# Fitting a nanobody to a Rhodococcus DUF4440 protein

The surface this nanobody covers on its target, a DUF4440 domain-containing protein from an unclassified Rhodococcus, spans a helix, the loop that follows it and several neighboring strands.

Target sequence: MAIEHVIGLEKALLDPATRSSQTELDRLLDPSFEEIGASGRLWTRREMIAALIDAPESEPIKSANFNGRRIADDIVHVTYETWHEDRHARRSSWWRRVDAGWTLLFHQGTPIQAVARKRSADIKTALPR

Starting nanobody: QVQLVESGGGLVQTGDSLRLSCAASGRTLDVYLMGWFRQAPGKERELVAAIDDLFGIAYYADFAKGRFTISRDNAKNMLYLRMSSLKPEDTAVYYCAAKVPSGEKATAETFDYWGQGTQVTVSS

A model of the two together, with the target as the first chain:
């Protein structure tokens, strides 16, 4: 089952052991992989791998609400949510079939802002974006 | 090429909270990891916390977990360290630091850019 398998691969990329392994990253990241980072910056495959290897040890990333859709014979789109500390994000990934396996082609996380205060009743002061 | 300027240090009492700020300027687009280090008299510089530009993962030293929170404001190029439940052993010079991707593990010896430091003193 391609969707369940691809979701398993996405979960593996959240594992600290995978994220610190050059061999695993080389296997899972598509040659054309790119990511939009938390700041909105576009990261190349090479930069992404270097940054992950550089990173210190961290607490595991919590994840839930995985949904996968087969968009084409060779494309699975995965969405899910992550929590790390008080940081919450919704994430989107595109996986591409390559030979007998799947590789991550694109990833983007969008931070979900914590509700810090009640919204104003004045619609002119509301910020829907 | 990246300039880092810390602020917000000072003298506080045990149990107090304090927020450090770091203003970044220059070629900040190349930076993937920003963090705070500290150095107490007679001790080596040690990581306090760091935050990446990928998943927004925060990394904390054991002594900081549960007491300190790192955050950033990408629109303002600001990095923050909120410190709570401060203790005398938290007395140190605190440094803002930044690292570009290199393939080399992040340590005090591998961060590329450093601020001048801000003194935090926690009295009994």
């Amino acid at each position: 089952m391609a969707i369940e398998h691809v979701i398993g691969l996405e979960k593996a990329l959240l594992d600290p052991a995978t994220r610190s392994s050059q061999t695993e990253l080389d296997r899972l990241l598509d040659p054309s992989f790119e990511e939009i980072g938390a700041s909105g910056r576009l990261w190349t495959r090479r930069e992404m791998i270097a940054a992950l290897i550089d990173a210190p040890e961290s607490e595991p990333i919590k994840s839930a609400n995985f949904n996968g859709r087969r968009i084409a014979d060779d494309i699975v789109h995965v969405t899910y949510e992550t929590w790390h500390e008080d940081r919450h994000a919704r994430r989107s990934s595109w996986w591409r079939r390559v030979d007998a396996g799947w590789t991550l082609l694109f990833h983007q996380g969008t931070p979900i802002q914590a509700v810090a205060r009640k919204r104003s009743a004045d619609i002119k002061t509301a910020l829907p974006r | 090429q990246v300039q880092l300027v810390e602020s917000g240090g000072g003298l506080v009492q045990t149990g107090d909270s304090l927020r450090l700020s770091c203003a970044a300027s220059g070629r900040t687009l190349d930076v993937y990891l920003m963090g705070w280090f500290r150095q107490a008299p007679g001790k080596e510089r040690e990581l306090v916390a760091a935050i990446d530009d990928l998943f927004g993962i925060a990394y904390y030293a054991d002594f900081a977990k549960g007491r300190f929170t790192i955050s950033r404001d990408n629109a303002k190029n600001m990095l923050y360290l909120r410190m709570s439940s401060l203790k005398p052993e938290d007395t140190a010079v605190y440094y803002c630091a930044a690292k570009v991707p290199s393939g080399e593990k992040a340590t005090a010896e591998t961060f590329d850019y450093w601020g001048q430091g801000t003194q935090v003193t926690v009295s009994s």

Every structure and outcome here is computed, and nothing has been measured. Each mutant is made from the incumbent, the best nanobody so far. Residues are numbered sequentially along each chain, without an antibody numbering scheme.

## Around the target's Asp54 and Arg87

In CDR3, the backbone of Gly103 hydrogen-bonds to target Asp54, and Lys105 bonds to the backbone of target Ala55. What does Gly103Lys/Lys105Asn do?

It is predicted to be strongly deleterious, and the nanobody can no longer be placed reliably. The loop may need glycine's flexibility or the lysine's contact, but no dependable structure supports either explanation.

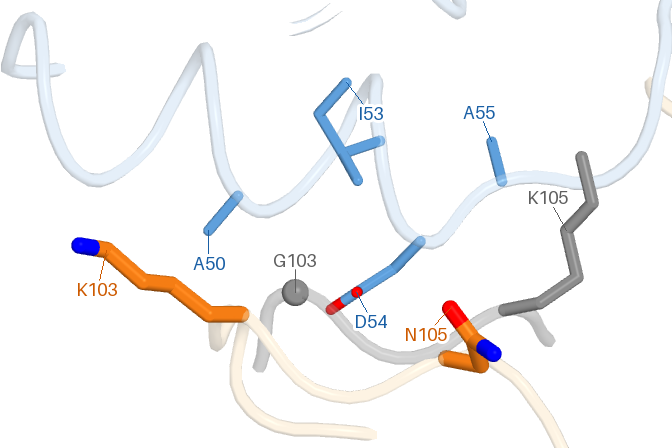
Gly103Lys/Lys105Asn near target Asp54 and Ala55, with old side chains gray, new ones orange and target residues blue. Dashes in these pictures mark polar contacts in a single prediction; a bond that most other predictions lack is treated as absent in the text.

Binder Gly56 only grazes target Ala38 and Arg87, while the backbone of Glu104 bonds to target Asp54. How does Gly56Asp/Glu104Lys fare?

It outperforms the start in silico and becomes the incumbent. Asp56 rests against target Ala38 and forms a salt bridge and a backbone hydrogen bond with target Arg87. Lys104 keeps the existing bond. Better charge matching at either site could be responsible.

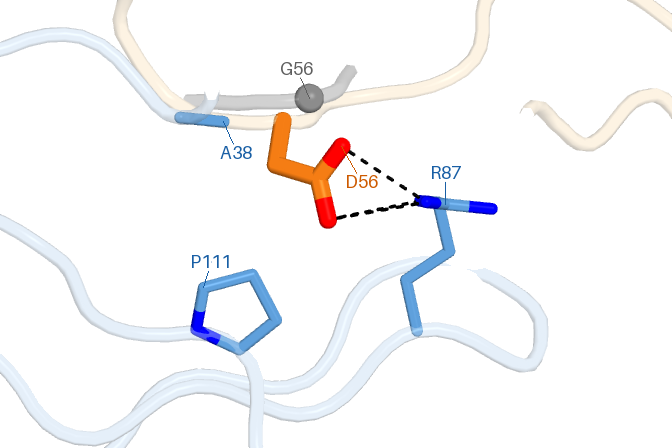
Gly56Asp beside target Ala38, Arg87 and Pro111.

Binder Asp30 lies at the fringe of target Arg41 and Trp43, and Lys99 forms a salt bridge with target Asp54. What follows from Asp30Glu/Lys99Glu?

The mutant underperforms in silico. Glu30 gains a backbone bond to target Arg41, but Glu99 puts a negative charge beside target Asp54. Exchanging attraction for repulsion is the likely cost, although the mutations are not tested separately.

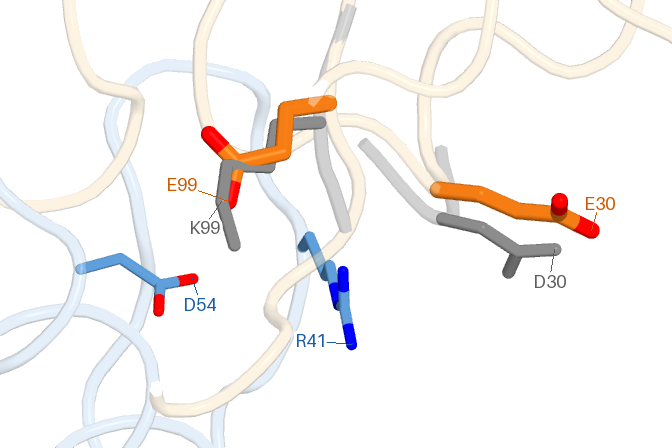
Asp30Glu/Lys99Glu with target Arg41 and Asp54.

## CDR2 against the strands and loop

Binder Phe55 sits among target Arg19, Met48, Arg91 and His107, its backbone bonded to that Arg91. What is the effect of Phe55Trp?

The mutation is predicted to be beneficial and is carried forward. Trp55 contacts target Leu14, Ile61, Arg91 and His107 and hydrogen-bonds to target Glu35. The larger ring, with its NH donor, probably suits this partly polar pocket well enough to offset binder Asp53 losing its bonds to target Ala38 and Trp43.

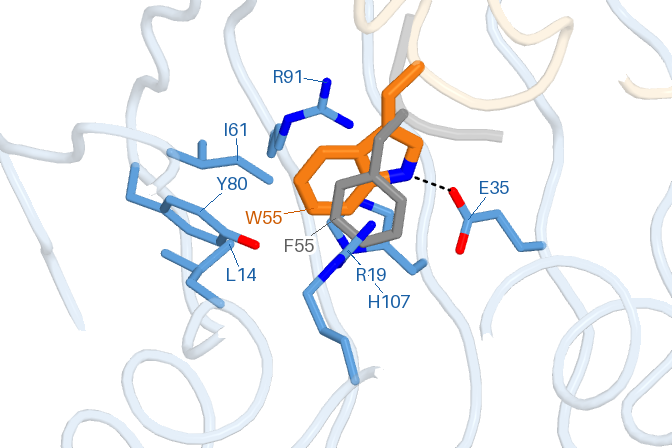
Phe55Trp among target Leu14, Glu35, Ile61, Arg91 and His107.

In this incumbent, Asp56 holds target Arg87 only by a backbone bond, and Ile57 lies against target Ile61 and His84. Where does Asp56Ser/Ile57Val lead?

It underperforms in silico. Ser56 touches target Arg87 without the bond, and Val57 keeps the same partners. Valine may fill the space less well, or the lost charge may matter.

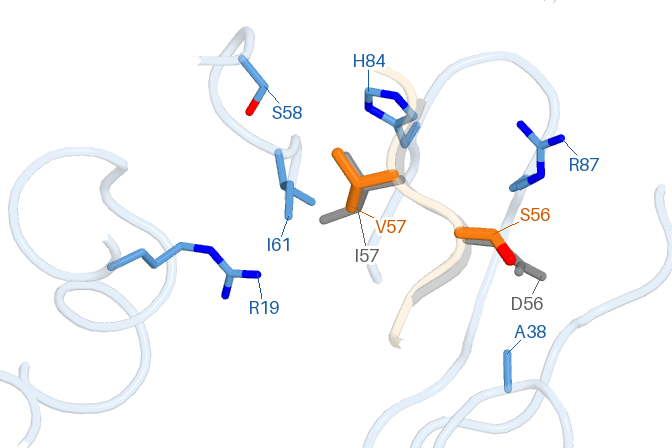
Asp56Ser/Ile57Val near target Ile61, His84 and Arg87.

Binder Tyr59 lies along target Ala55, Pro56 and Ser58. What happens with Asp56Gly/Tyr59Asn, which also alters the residue bonded to target Arg87?

The pair is predicted to be deleterious. Gly56 retains the backbone bond, but Asn59 misses target Ala55, and binder Lys105 loses target Pro56. A small amide plausibly covers this loop less well than a ring, though glycine may contribute too.

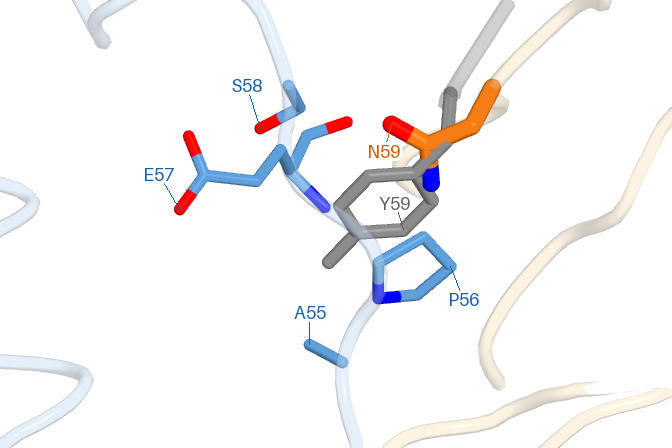
Tyr59Asn against target Ala55, Pro56, Glu57 and Ser58.

## The end of the helix and the loop beyond

Binder Ser102 and Lys104 both bond to target Asp54 through their backbones. How does Ser102Thr/Lys104Leu compare?

In silico, it underperforms the incumbent. Those bonds persist and binder Asp56 regains its salt bridge, but CDR1 loses contacts with target Arg41 and Trp43. Removing a positive charge near an acidic patch may be unfavorable, although the local contacts show no cause.

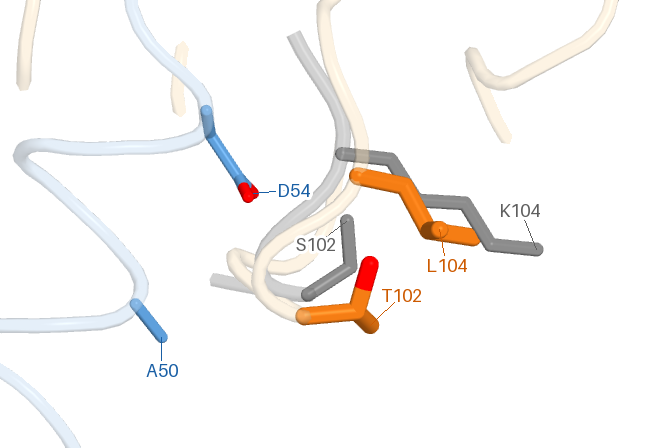
Ser102Thr/Lys104Leu beside target Ala50 and Asp54.

The backbone of binder Leu29 bonds to target Arg41, Tyr59 covers the target loop, and Lys99 pairs with target Asp54. What comes of Leu29Val/Tyr59His/Lys99Ala?

This mutant underperforms by a wide margin in silico. Val29 keeps its bond, His59 trades target Ala55 for a bond to the backbone of target Glu57, and Ala99 makes no stable contact. The missing salt bridge and the smaller ring are both plausible causes.

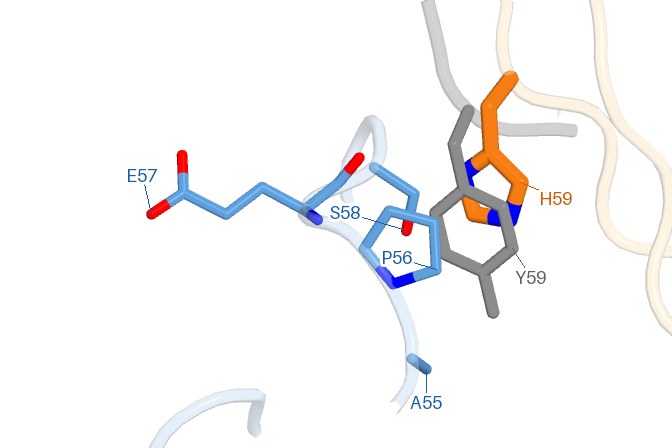
Tyr59His with target Ala55, Pro56, Glu57 and Ser58.

What does Ser102Thr do alone, given that the serine holds target Asp54 through its backbone?

It is predicted to be neutral, so the incumbent stays. The bond survives, and binder Pro101 gains contact with target Ala51. This suggests that the earlier Ser102Thr/Lys104Leu penalty comes from the leucine or from the combination.

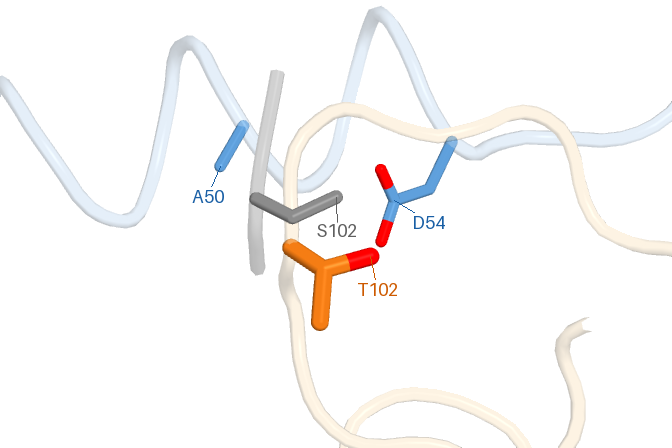
Ser102Thr near target Ala50 and Asp54.

Tyr59Trp enlarges the ring lying on target Ala55, Pro56 and Ser58. How does the design respond?

The mutation is predicted to be deleterious. Trp59 keeps those partners and adds hydrogen bonds to target Ser58 and the backbone of target Pro56, while binder Lys105 loses its contact with that proline. Crowding is possible, but the contacts do not clearly explain the result.

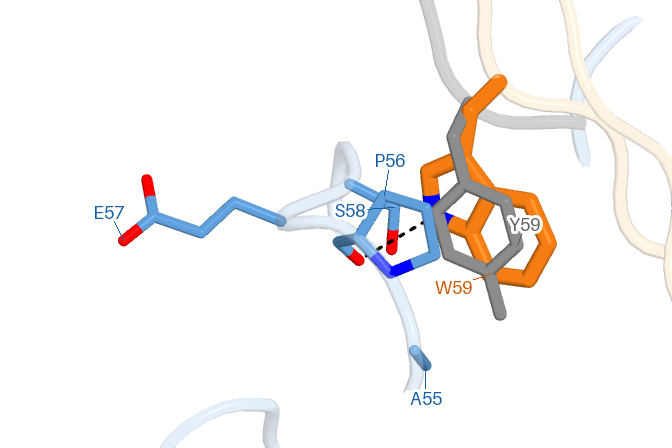
Tyr59Trp along target Ala55, Pro56, Glu57 and Ser58.

## CDR1 on the helix

Binder Tyr32 touches target Trp43, Ala51 and Asp54 and bonds to the backbone of that alanine. Leu29 makes a backbone bond to target Arg41. What about Leu29Ser/Tyr32Phe?

The pair outperforms the incumbent in silico and replaces it. Ser29 keeps its bond. Phe32 gives up the hydrogen bond, retains the other contacts and adds target Ala55. This largely nonpolar patch may prefer a plain ring, though serine could share the credit.

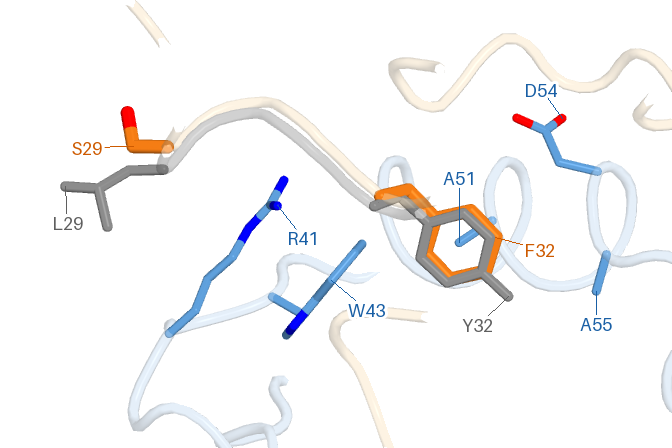
Leu29Ser/Tyr32Phe with target Arg41, Trp43, Ala51 and Ala55.

## Across the CDR2 and CDR3 contacts

Binder Trp55 fills the pocket by target Glu35, Asp56 bonds to target Arg87, and Ile57 meets target Ile61 and His84. What results from Trp55Met/Asp56Gly/Ile57Leu?

The combination is predicted to be deleterious. Gly56 and Leu57 preserve their positions' contacts. Met55 gains a backbone bond to target Arg91 but loses target Leu14, Glu35 and His107, and binder Asp53 loses its salt bridge to target Arg41. An underfilled pocket is a reasonable inference.

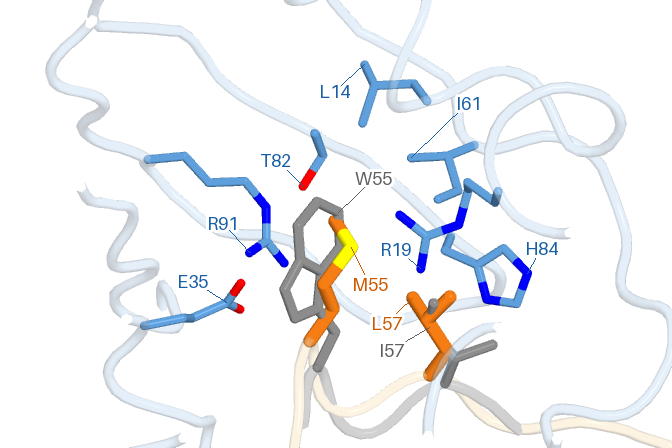
Trp55Met/Ile57Leu among target Leu14, Glu35, Ile61, His84 and Arg91.

With binder Tyr59 on the target loop and Ser102 bonded to target Asp54, what does Tyr59Asp/Ser102Arg bring?

It underperforms severely in silico. Arg102 keeps the backbone bond, while Asp59 loses target Ala55. A carboxylate probably makes a poor replacement for a ring near target Glu57 and Glu59, although arginine's bulk may add to the cost.

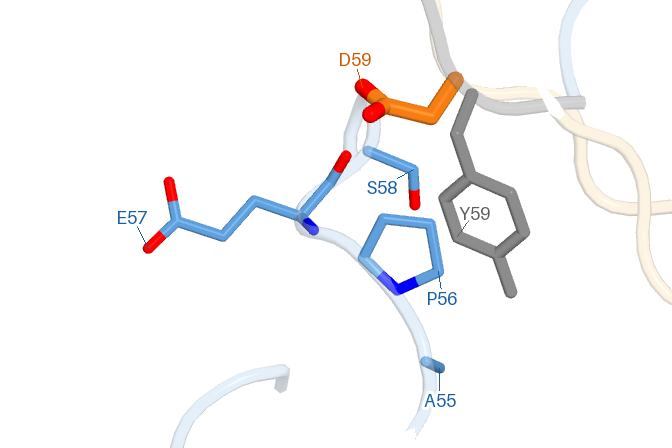
Tyr59Asp beside target Ala55, Pro56, Glu57 and Ser58.

Binder Ala58 only brushes target Ser58, His84, Glu85 and Arg87. Its neighbor Ile57 contacts target Ile61 and His84, and binder Asp56 bonds to target Arg87. How does Asp56Ser/Ile57Leu/Ala58Thr do?

It is predicted to be beneficial and becomes the incumbent. Ser56 and Leu57 maintain the old contacts, and Thr58 hydrogen-bonds to target Glu85, while binder Ile70 loses its backbone bond to target Arg87. The added bond may explain the gain, but no mutant isolates it. Aspartate at position 56 appears dispensable here.

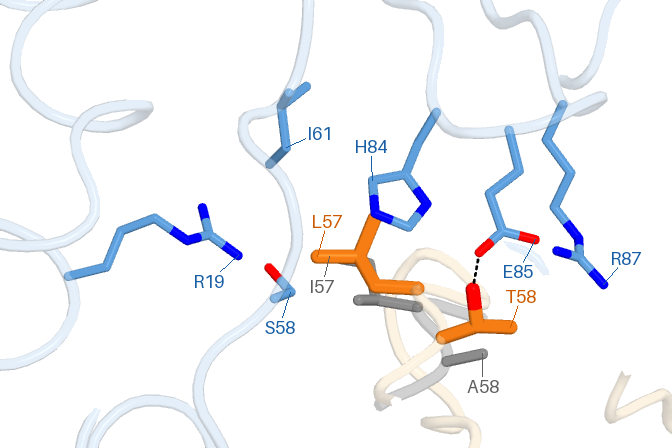
Ile57Leu/Ala58Thr near target Ile61, His84, Glu85 and Arg87.

Binder Pro101 sits loosely by target Arg41, Trp43 and the helix, while Trp55 occupies its pocket. What is the outcome of Trp55Leu/Pro101Glu?

The mutant is predicted to be strongly deleterious. Leu55 retains only target Arg91. Glu101 settles on the helix and pairs with target Arg41, but it approaches the like-charged target Glu47, and binder Asp53 loses its own bridge to that arginine. Lost pocket contacts and repulsion probably both contribute.

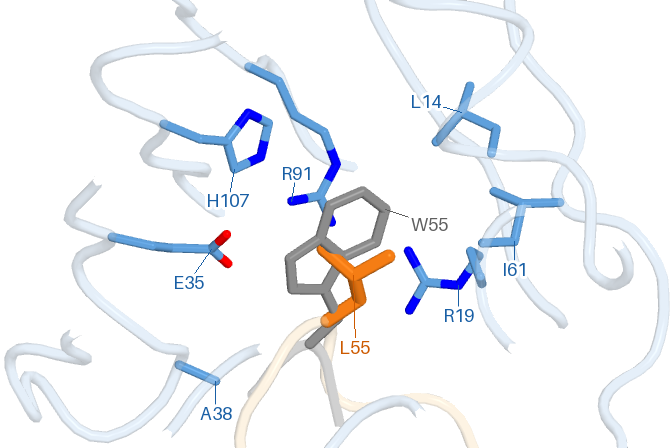
Trp55Leu among target Leu14, Glu35, Ile61, Arg91 and His107.

## The whole interface

The best design carries Leu29Ser/Tyr32Phe/Phe55Trp/Gly56Ser/Ile57Leu/Ala58Thr/Glu104Lys. It far outperforms the start in silico, and its interface is predicted with confidence.

Final sequence: QVQLVESGGGLVQTGDSLRLSCAASGRTSDVFLMGWFRQAPGKERELVAAIDDLWSLTYYADFAKGRFTISRDNAKNMLYLRMSSLKPEDTAVYYCAAKVPSGKKATAETFDYWGQGTQVTVSS

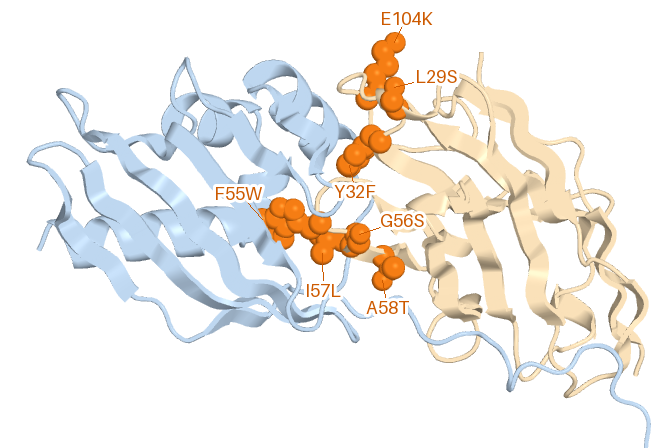
The final complex, with the target pale blue, the binder pale orange and side chains that differ from the start as orange spheres.

The predictions favor aromatic rings matched to their sites: tryptophan at binder position 55 for the pocket by target Glu35, tyrosine at 59 along the loop around target Pro56, and phenylalanine at 32, tested only alongside Ser29, by target Trp43. In CDR2 they also favor serine, leucine and threonine together at 56 to 58, with the leucine against target Ile61 and the threonine bonded to target Glu85.

Target Asp54 appears to anchor CDR3, through backbone hydrogen bonds and a salt bridge to binder Lys99. The favored designs keep that lysine along with Gly103, Lys104 and Lys105. Target Arg41 similarly holds the CDR1 backbone and binder Asp53.

Although much of the evidence comes from combined mutations, the predictions argue against nonaromatic side chains at binder position 55, against replacing Tyr59 even for extra hydrogen bonds, and against placing acids beside target Glu47, Asp54 or Glu57.